# A helical minibinder on a Bacillales head decoration protein

The surface covered on this head decoration protein from Bacillales was a patch of largely hydrophobic strands, bordered by a run of acidic residues and by loops carrying charged and aromatic side chains. No binding measurements enter this account; every structure and outcome is a computed prediction.

Target sequence: MPAYESQPYDNLYAGGVEPKTVIAIIVKAGSGVVTRGTVLGRQSQLAETDPYAGTPITVTVDSSKTGGIENPYCILADEEVDATTKDARAVAYTSGEFNRDALKFGGTDTVAKHEVAMRNIGLITKRVVK

Starting binder, 75 residues: DSPEDLTRDEYFFELHLMMHAFMRRVGGDQSPLIRVYLEARREVRRRYGPGEIVPRSFVRAVRERMEEALREARQ

The binder's first helix lay against target Val22, Ala24, Tyr52, Arg89 and Ala90. Its second ran from target Glu18 to the acidic stretch of Asp78, Glu79 and Glu80. Each design was built on, and compared with, the best so far, called the incumbent.

## The first helix and the turn after it

The first design combined His20Val, Asp29Trp and Gln30Tyr, and was predicted to bind far worse than the starting binder. Val20 kept target Tyr52 but lost Ala24, while Trp29 lay against target Thr21 instead of Lys20. Gln30 had hydrogen-bonded to the backbone of target Lys20 and Val22, whereas Tyr30 held no lasting contact. Losing that anchor plausibly mattered, though the replacements were not separated.

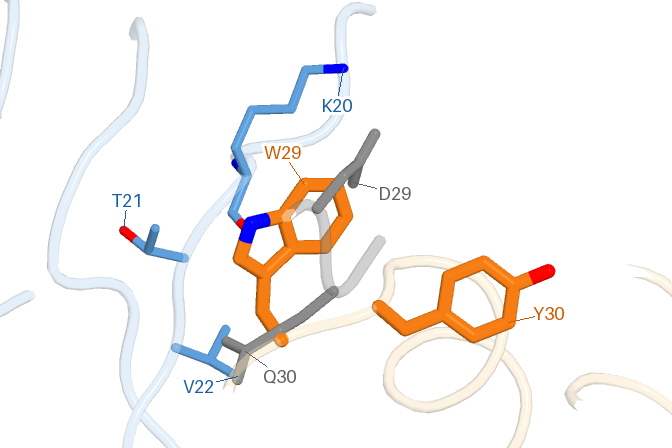
Gln30Tyr and Asp29Trp beside target Lys20, Thr21 and Val22, with old side chains gray, new ones orange and target residues blue. Dashes in these pictures mark polar contacts in a single prediction; a bond that most other predictions lack is treated as absent in the text.

In terms of binding the target, Leu17Glu with Met19Arg presumably made the binder far inferior to the incumbent. Leu17 had rested on target Tyr52, and Met19 had grazed target Val22 and Val91. The variant could not be placed reliably, so its contacts were unknown; charges may have suited these nonpolar surroundings poorly.

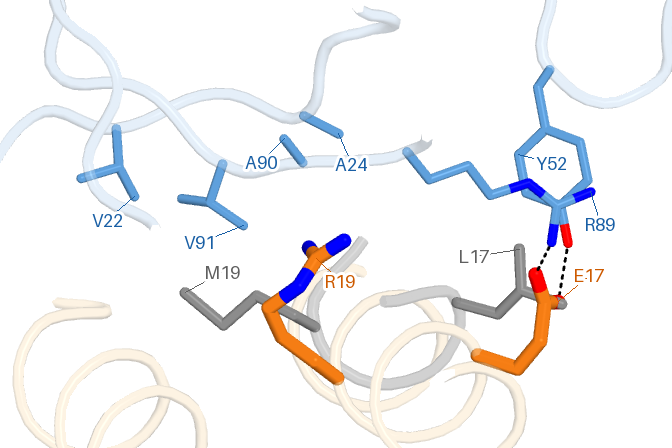
Met19Arg and Leu17Glu with target Val22, Tyr52, Arg89 and Val91.

## The hydrophobic patch and its charged borders

Following Ile34Leu and Arg41Leu, the complex showed improved predicted binding. Leu34 kept the contact with target Val22 and added Tyr93, suggesting that leucine's shape suited this hydrophobic spot. Leu41 still leaned on target Asp78, but gave up arginine's salt bridge to it and a hydrogen bond to the Glu80 backbone, which binder Arg45 now reached. Neither replacement could be credited alone. Both were carried forward in the new incumbent.

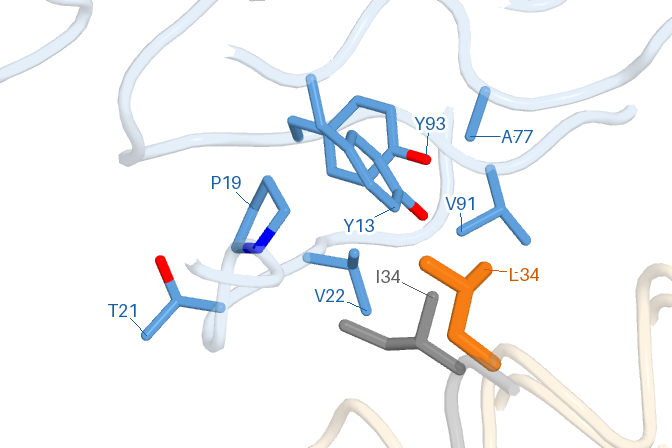
Ile34Leu among target Val22, Ala77, Val91 and Tyr93.

His20Phe with Tyr37Met came out equivalent to the incumbent in the prediction. Phe20 kept target Ala24 and traded Tyr52 for Arg89, Ala90 and Val91. Met37 kept target Val91 but lost tyrosine's packing and hydrogen bond with Asp78. Gains and losses may have cancelled, and neither replacement was retained.

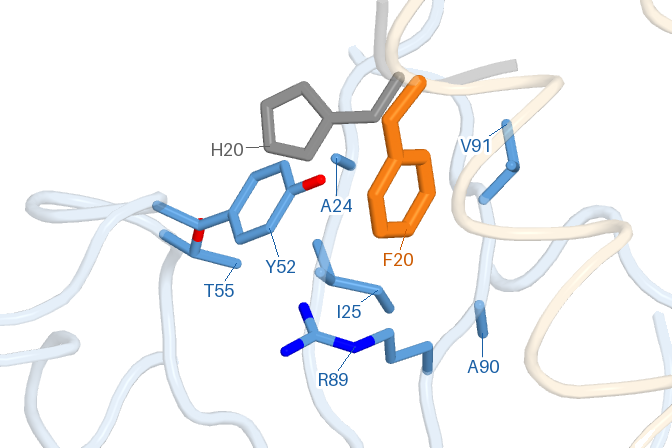
His20Phe with target Ala24, Tyr52, Arg89, Ala90 and Val91.

Met23Glu, Leu38Lys and Glu39Tyr were expected to leave the binder much inferior to the incumbent. Met23 had covered target Val22, Ile23 and Ala24; Glu23 kept Ile23 and hydrogen-bonded to the Ala24 backbone. Leu38 had only brushed the target, whereas Lys38 hydrogen-bonded to target Tyr13 and brought a positive charge close to target Arg36. Repulsion and lost hydrophobic cover may have outweighed the new bonds. Position 39 made no steady contact either way.

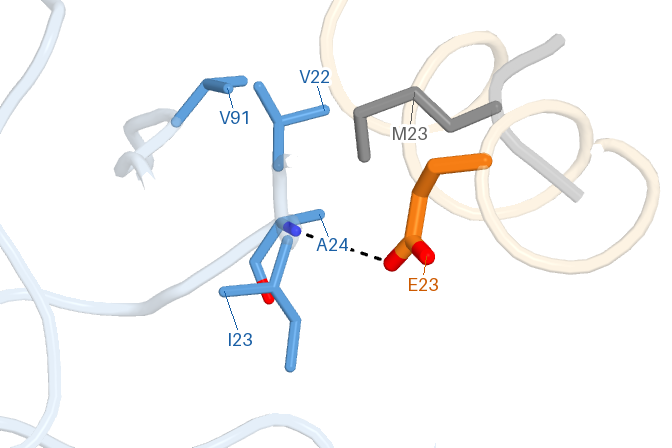
Met23Glu against target Val22, Ile23 and Ala24.

After Phe13Asp, His20Val and Leu41Lys, the modelled complex showed improved binding. Asp13 turned packing against target Arg89 into a salt bridge, and Lys41 did the same at target Asp78. Val20 again kept target Tyr52 and lost Ala24, so it was probably not the main trouble in the first design. Complementary charges were a reasonable explanation, although none was tested alone. This design became the incumbent, with all three carried forward.

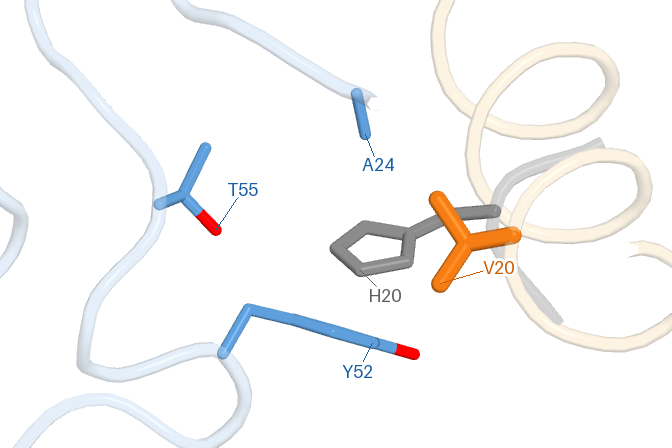
His20Val near target Ala24, Tyr52 and Thr55.

## The first helix over the strands

Asp9Glu with Met23Thr gave predicted binding equivalent to the incumbent's and was set aside. Position 9 stayed clear of the target. Thr23 only grazed target Val22, where methionine had packed against Val22 and Ile23. Meanwhile binder His16 gained contacts with target Ala24 and Ile25, and binder Met19 with target Val91, perhaps compensating.

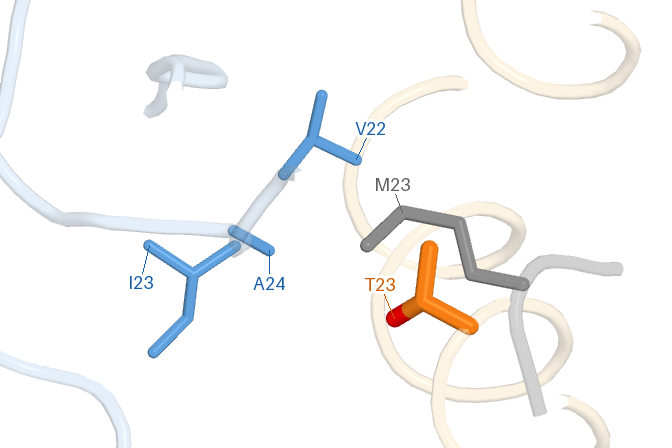
Met23Thr beside target Val22, Ile23 and Ala24.

For binding this target, His16Leu, Met23Arg and Arg24Tyr presumably made the binder far inferior to the incumbent. Leu16 kept target Arg89 and Ala90 and added Val91, but lost histidine's hydrogen bond to the Ala90 backbone. Arg23 scarcely reached target Val22 and Ile23, Tyr24 lost a faint touch on target Tyr52, and binder Asp13 lost its salt bridge. Both charged residues tried at 23 had now accompanied large setbacks, hinting that this hydrophobic spot disfavored charge.

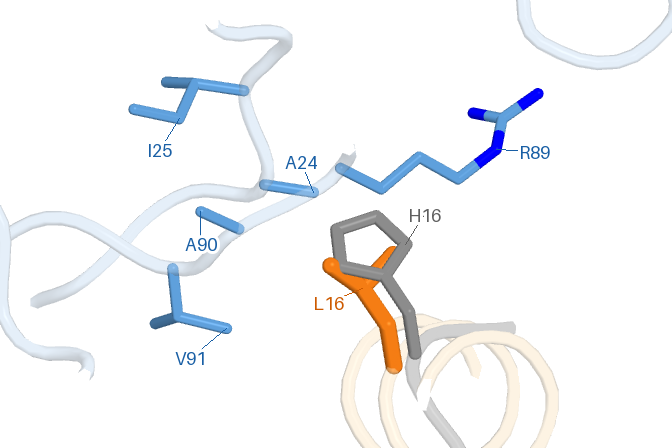
His16Leu with target Ala24, Arg89, Ala90 and Val91.

Following His16Asp, Leu38Lys and Lys41His, the complex showed severely impaired predicted binding. No trustworthy arrangement emerged, so any explanation rested on the old contacts. Asp16 would have put an acid where histidine donated a hydrogen bond to the target backbone, Lys38 might again have approached target Arg36, and mostly neutral histidine was a poor substitute for lysine opposite target Asp78.

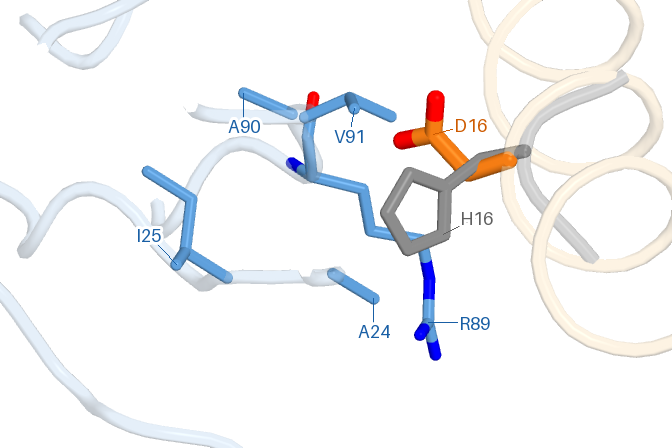
His16Asp, with the variant laid onto the earlier design's pose, near target Arg89, Ala90 and Val91.

## The rim and the outer faces

Leu17Gly with Glu52Ala was computed to be equivalent to the incumbent, which stayed. Gly17 hardly reached target Tyr52, on which leucine had rested, so that packing seemed dispensable. Binder position 52 had no steady contact before or after, and binder Asp29 gained a salt bridge to target Lys20.

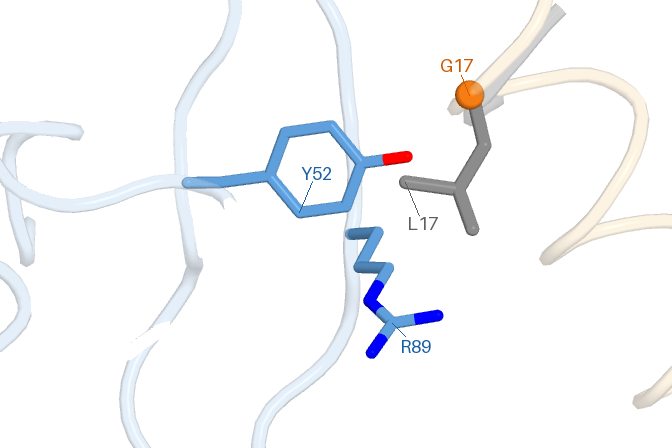
Leu17Gly near target Tyr52 and Arg89.

Arg25Gln, Arg56Ala and Glu68Ala presumably left the binder on par with the incumbent. None of these positions, one in the first helix and two in the third, engaged the target before or after. The replacements were not kept.

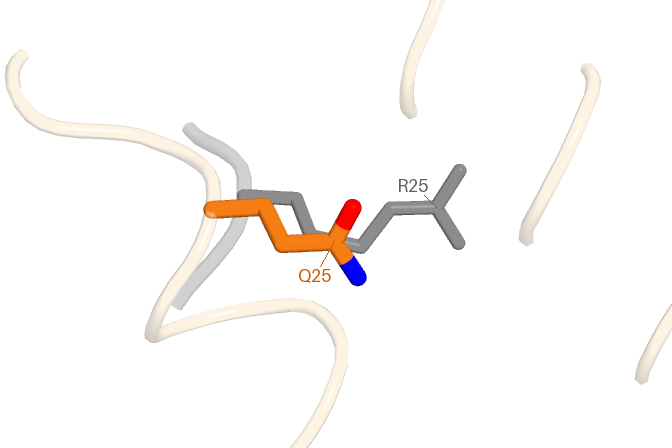
Arg25Gln, with no target residue close enough to be drawn.

With His16Phe and Glu39Asp, the complex showed unchanged predicted binding, and the incumbent stood. Phe16 kept target Arg89 and Ala90 and added Ala24, while losing the backbone hydrogen bond. That bond was apparently not essential, at least with a ring filling the space. Position 39 remained out of contact.

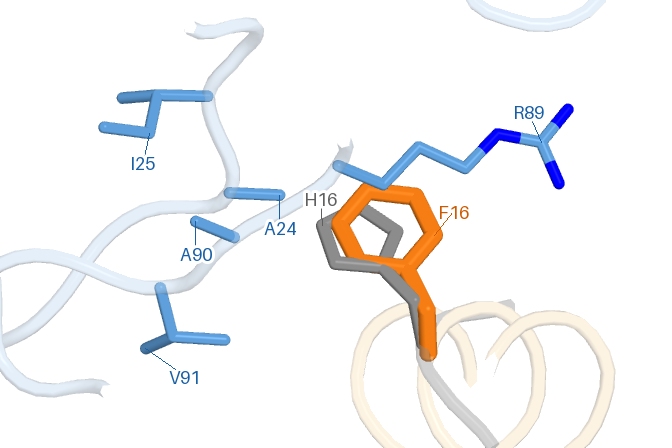
His16Phe against target Ala24, Arg89 and Ala90.

## The second helix and its neighbors

Gln30Met with Leu38Phe was predicted to bind far worse than the incumbent. Met30 still lay on target Val22 but lost both hydrogen bonds to the target backbone. Phe38 pressed against target Ala77, which leucine had only brushed. Binder Asp29, Ser31 and Leu34 lost their packing on target Lys20, Glu18 and Tyr93, respectively, suggesting that the start of the helix had been unseated.

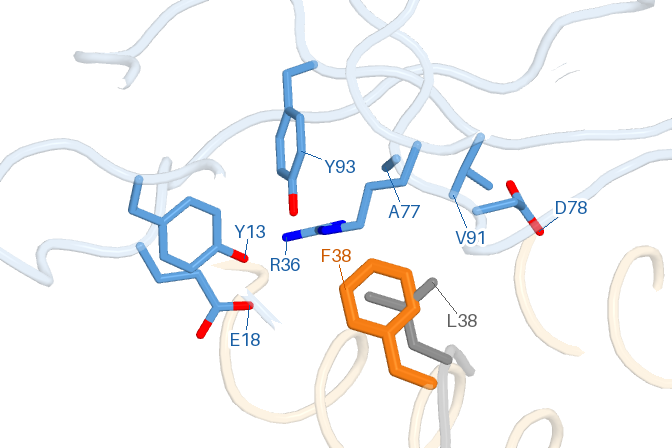
Leu38Phe among target Arg36, Ala77, Asp78 and Tyr93.

In binding terms, His16Tyr, Arg35Lys and Arg45His presumably put the binder on par with the incumbent, and they were dropped. Tyr16 kept target Arg89 and Ala90, added Ala24, and hydrogen-bonded to the backbone of Ile25 instead of Ala90. Lys35 lost arginine's salt bridge to target Glu18, and His45 exchanged the bridge to target Glu80 for a hydrogen bond. Either these outer bridges contributed little or tyrosine made up for them.

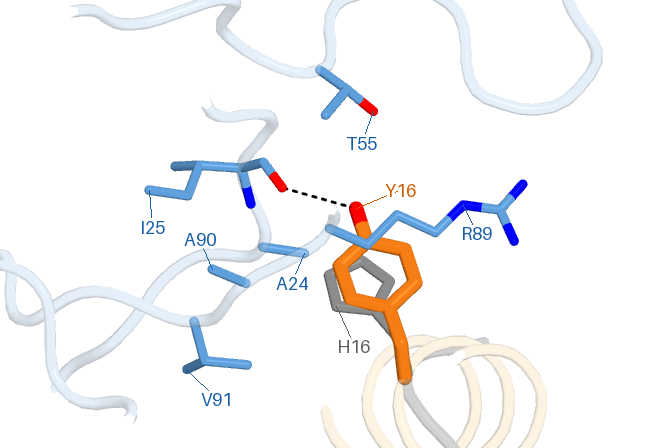
His16Tyr with target Ala24, Ile25, Arg89 and Ala90.

Following Arg25Glu and Phe58Val, modelled binding was unchanged, as was the incumbent. Neither position held on to the target in either form, which probably explained why even a charge reversal at 25 made no difference.

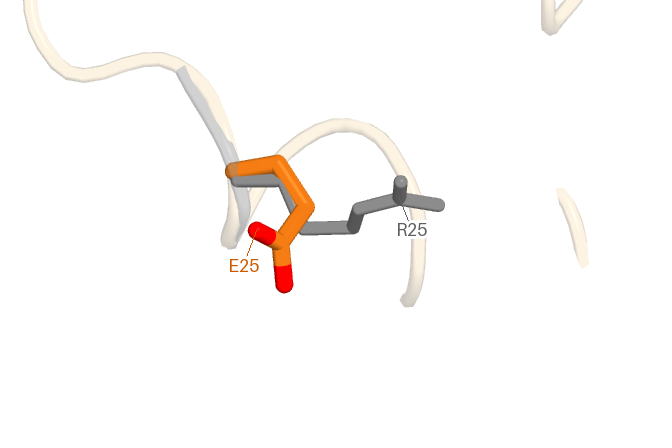
Arg25Glu, with no target residue near enough to appear.

Gln30Asn, Ser31Ala and Leu38Ala came out far worse than the incumbent in the prediction. The shorter Asn30 kept the backbone bond with target Lys20 and the packing on Val22, but lost the hydrogen bond to Val22's backbone. Ala31 still touched target Glu18 without serine's hydrogen bond. Ala38 lost leucine's light contacts, and binder Leu34 came off target Val22. Small losses around one helix may have added up.

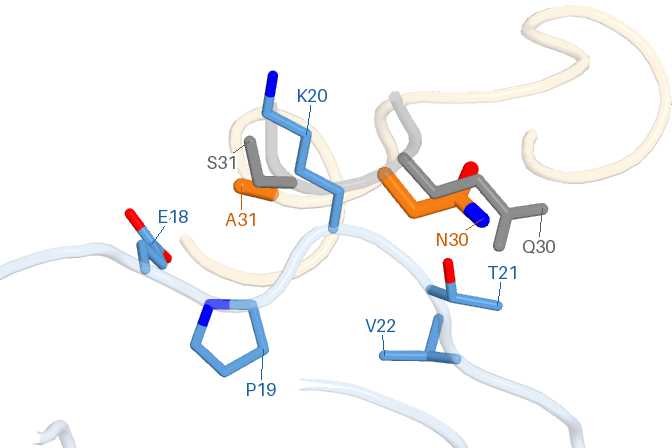
Gln30Asn and Ser31Ala along target Glu18, Lys20 and Val22.

Leu34Lys, Lys41His and Arg42Glu were expected to make the binder far inferior to the incumbent. The variant found no dependable position on the target. Judging from the old contacts, it put a charge where leucine had met target Val22 and Tyr93, removed the lysine paired with target Asp78, and set an acid opposite target Glu79, formerly arginine's salt-bridge partner.

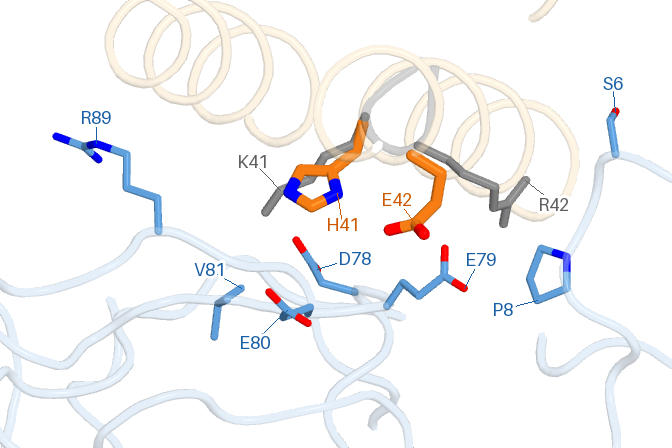
Arg42Glu and Lys41His, with the variant laid onto the earlier design's pose, near target Asp78, Glu79 and Glu80.

After His16Asn, Arg24Leu and Gly28Ala, the complex showed unchanged predicted binding, and the incumbent remained. Asn16 kept the packing on target Arg89 and the hydrogen bond to the Ala90 backbone, as its amide allowed. Leu24 lost a faint contact with target Tyr52, and Ala28 grazed target Thr21 as well as Lys20. Binder Asp13 lost its salt bridge without evident cost, a caution against crediting it alone for the earlier gain.

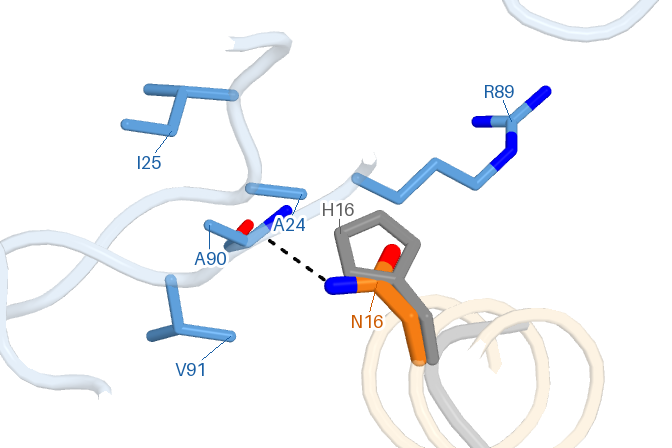
His16Asn beside target Arg89, Ala90 and Val91.

## The whole interface

The best design overall was the sixth, carrying Phe13Asp, His20Val, Ile34Leu and Arg41Lys relative to the start. It was predicted to bind better than the starting binder, with a confidently modelled interface.

Final sequence: DSPEDLTRDEYFDELHLMMVAFMRRVGGDQSPLLRVYLEAKREVRRRYGPGEIVPRSFVRAVRERMEEALREARQ

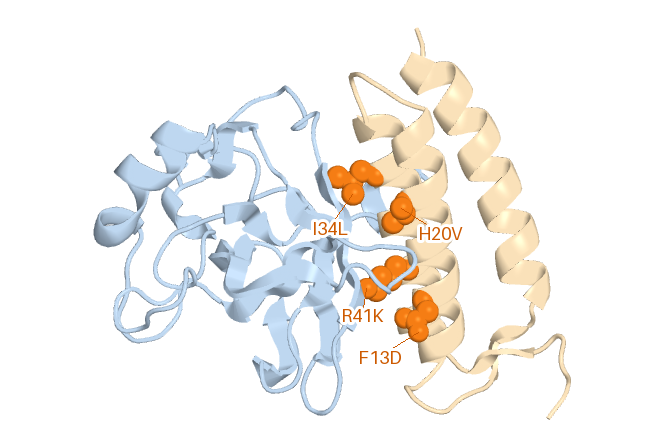
The final complex, with the target pale blue, the binder pale orange and side chains differing from the start as orange spheres.

The predictions favored a hydrophobic center with matching charges around it. Binder Leu34 covered target Val22 and Tyr93, while Gln30 fastened the start of the second helix to the target backbone. Every design replacing Gln30 or the lightly touching Leu38 fared far worse, although always with other replacements present. Binder Lys41, Arg42 and Arg45 faced target Asp78, Glu79 and Glu80, and Asp13 faced target Arg89. Not every salt bridge appeared necessary: leucine also served at 41, and histidine at 45.

On the first helix, the predictions accepted histidine, phenylalanine, tyrosine or asparagine at 16, histidine, valine or phenylalanine at 20, and methionine or threonine at 23. Replacements away from the target offered nothing. With the caveat that each was tried in combination, the predictions favored avoiding charges at binder positions 17, 19, 23, 34 and 38, leucine or aspartate at 16, histidine at 41, and an acid at 42 facing the target's acidic stretch.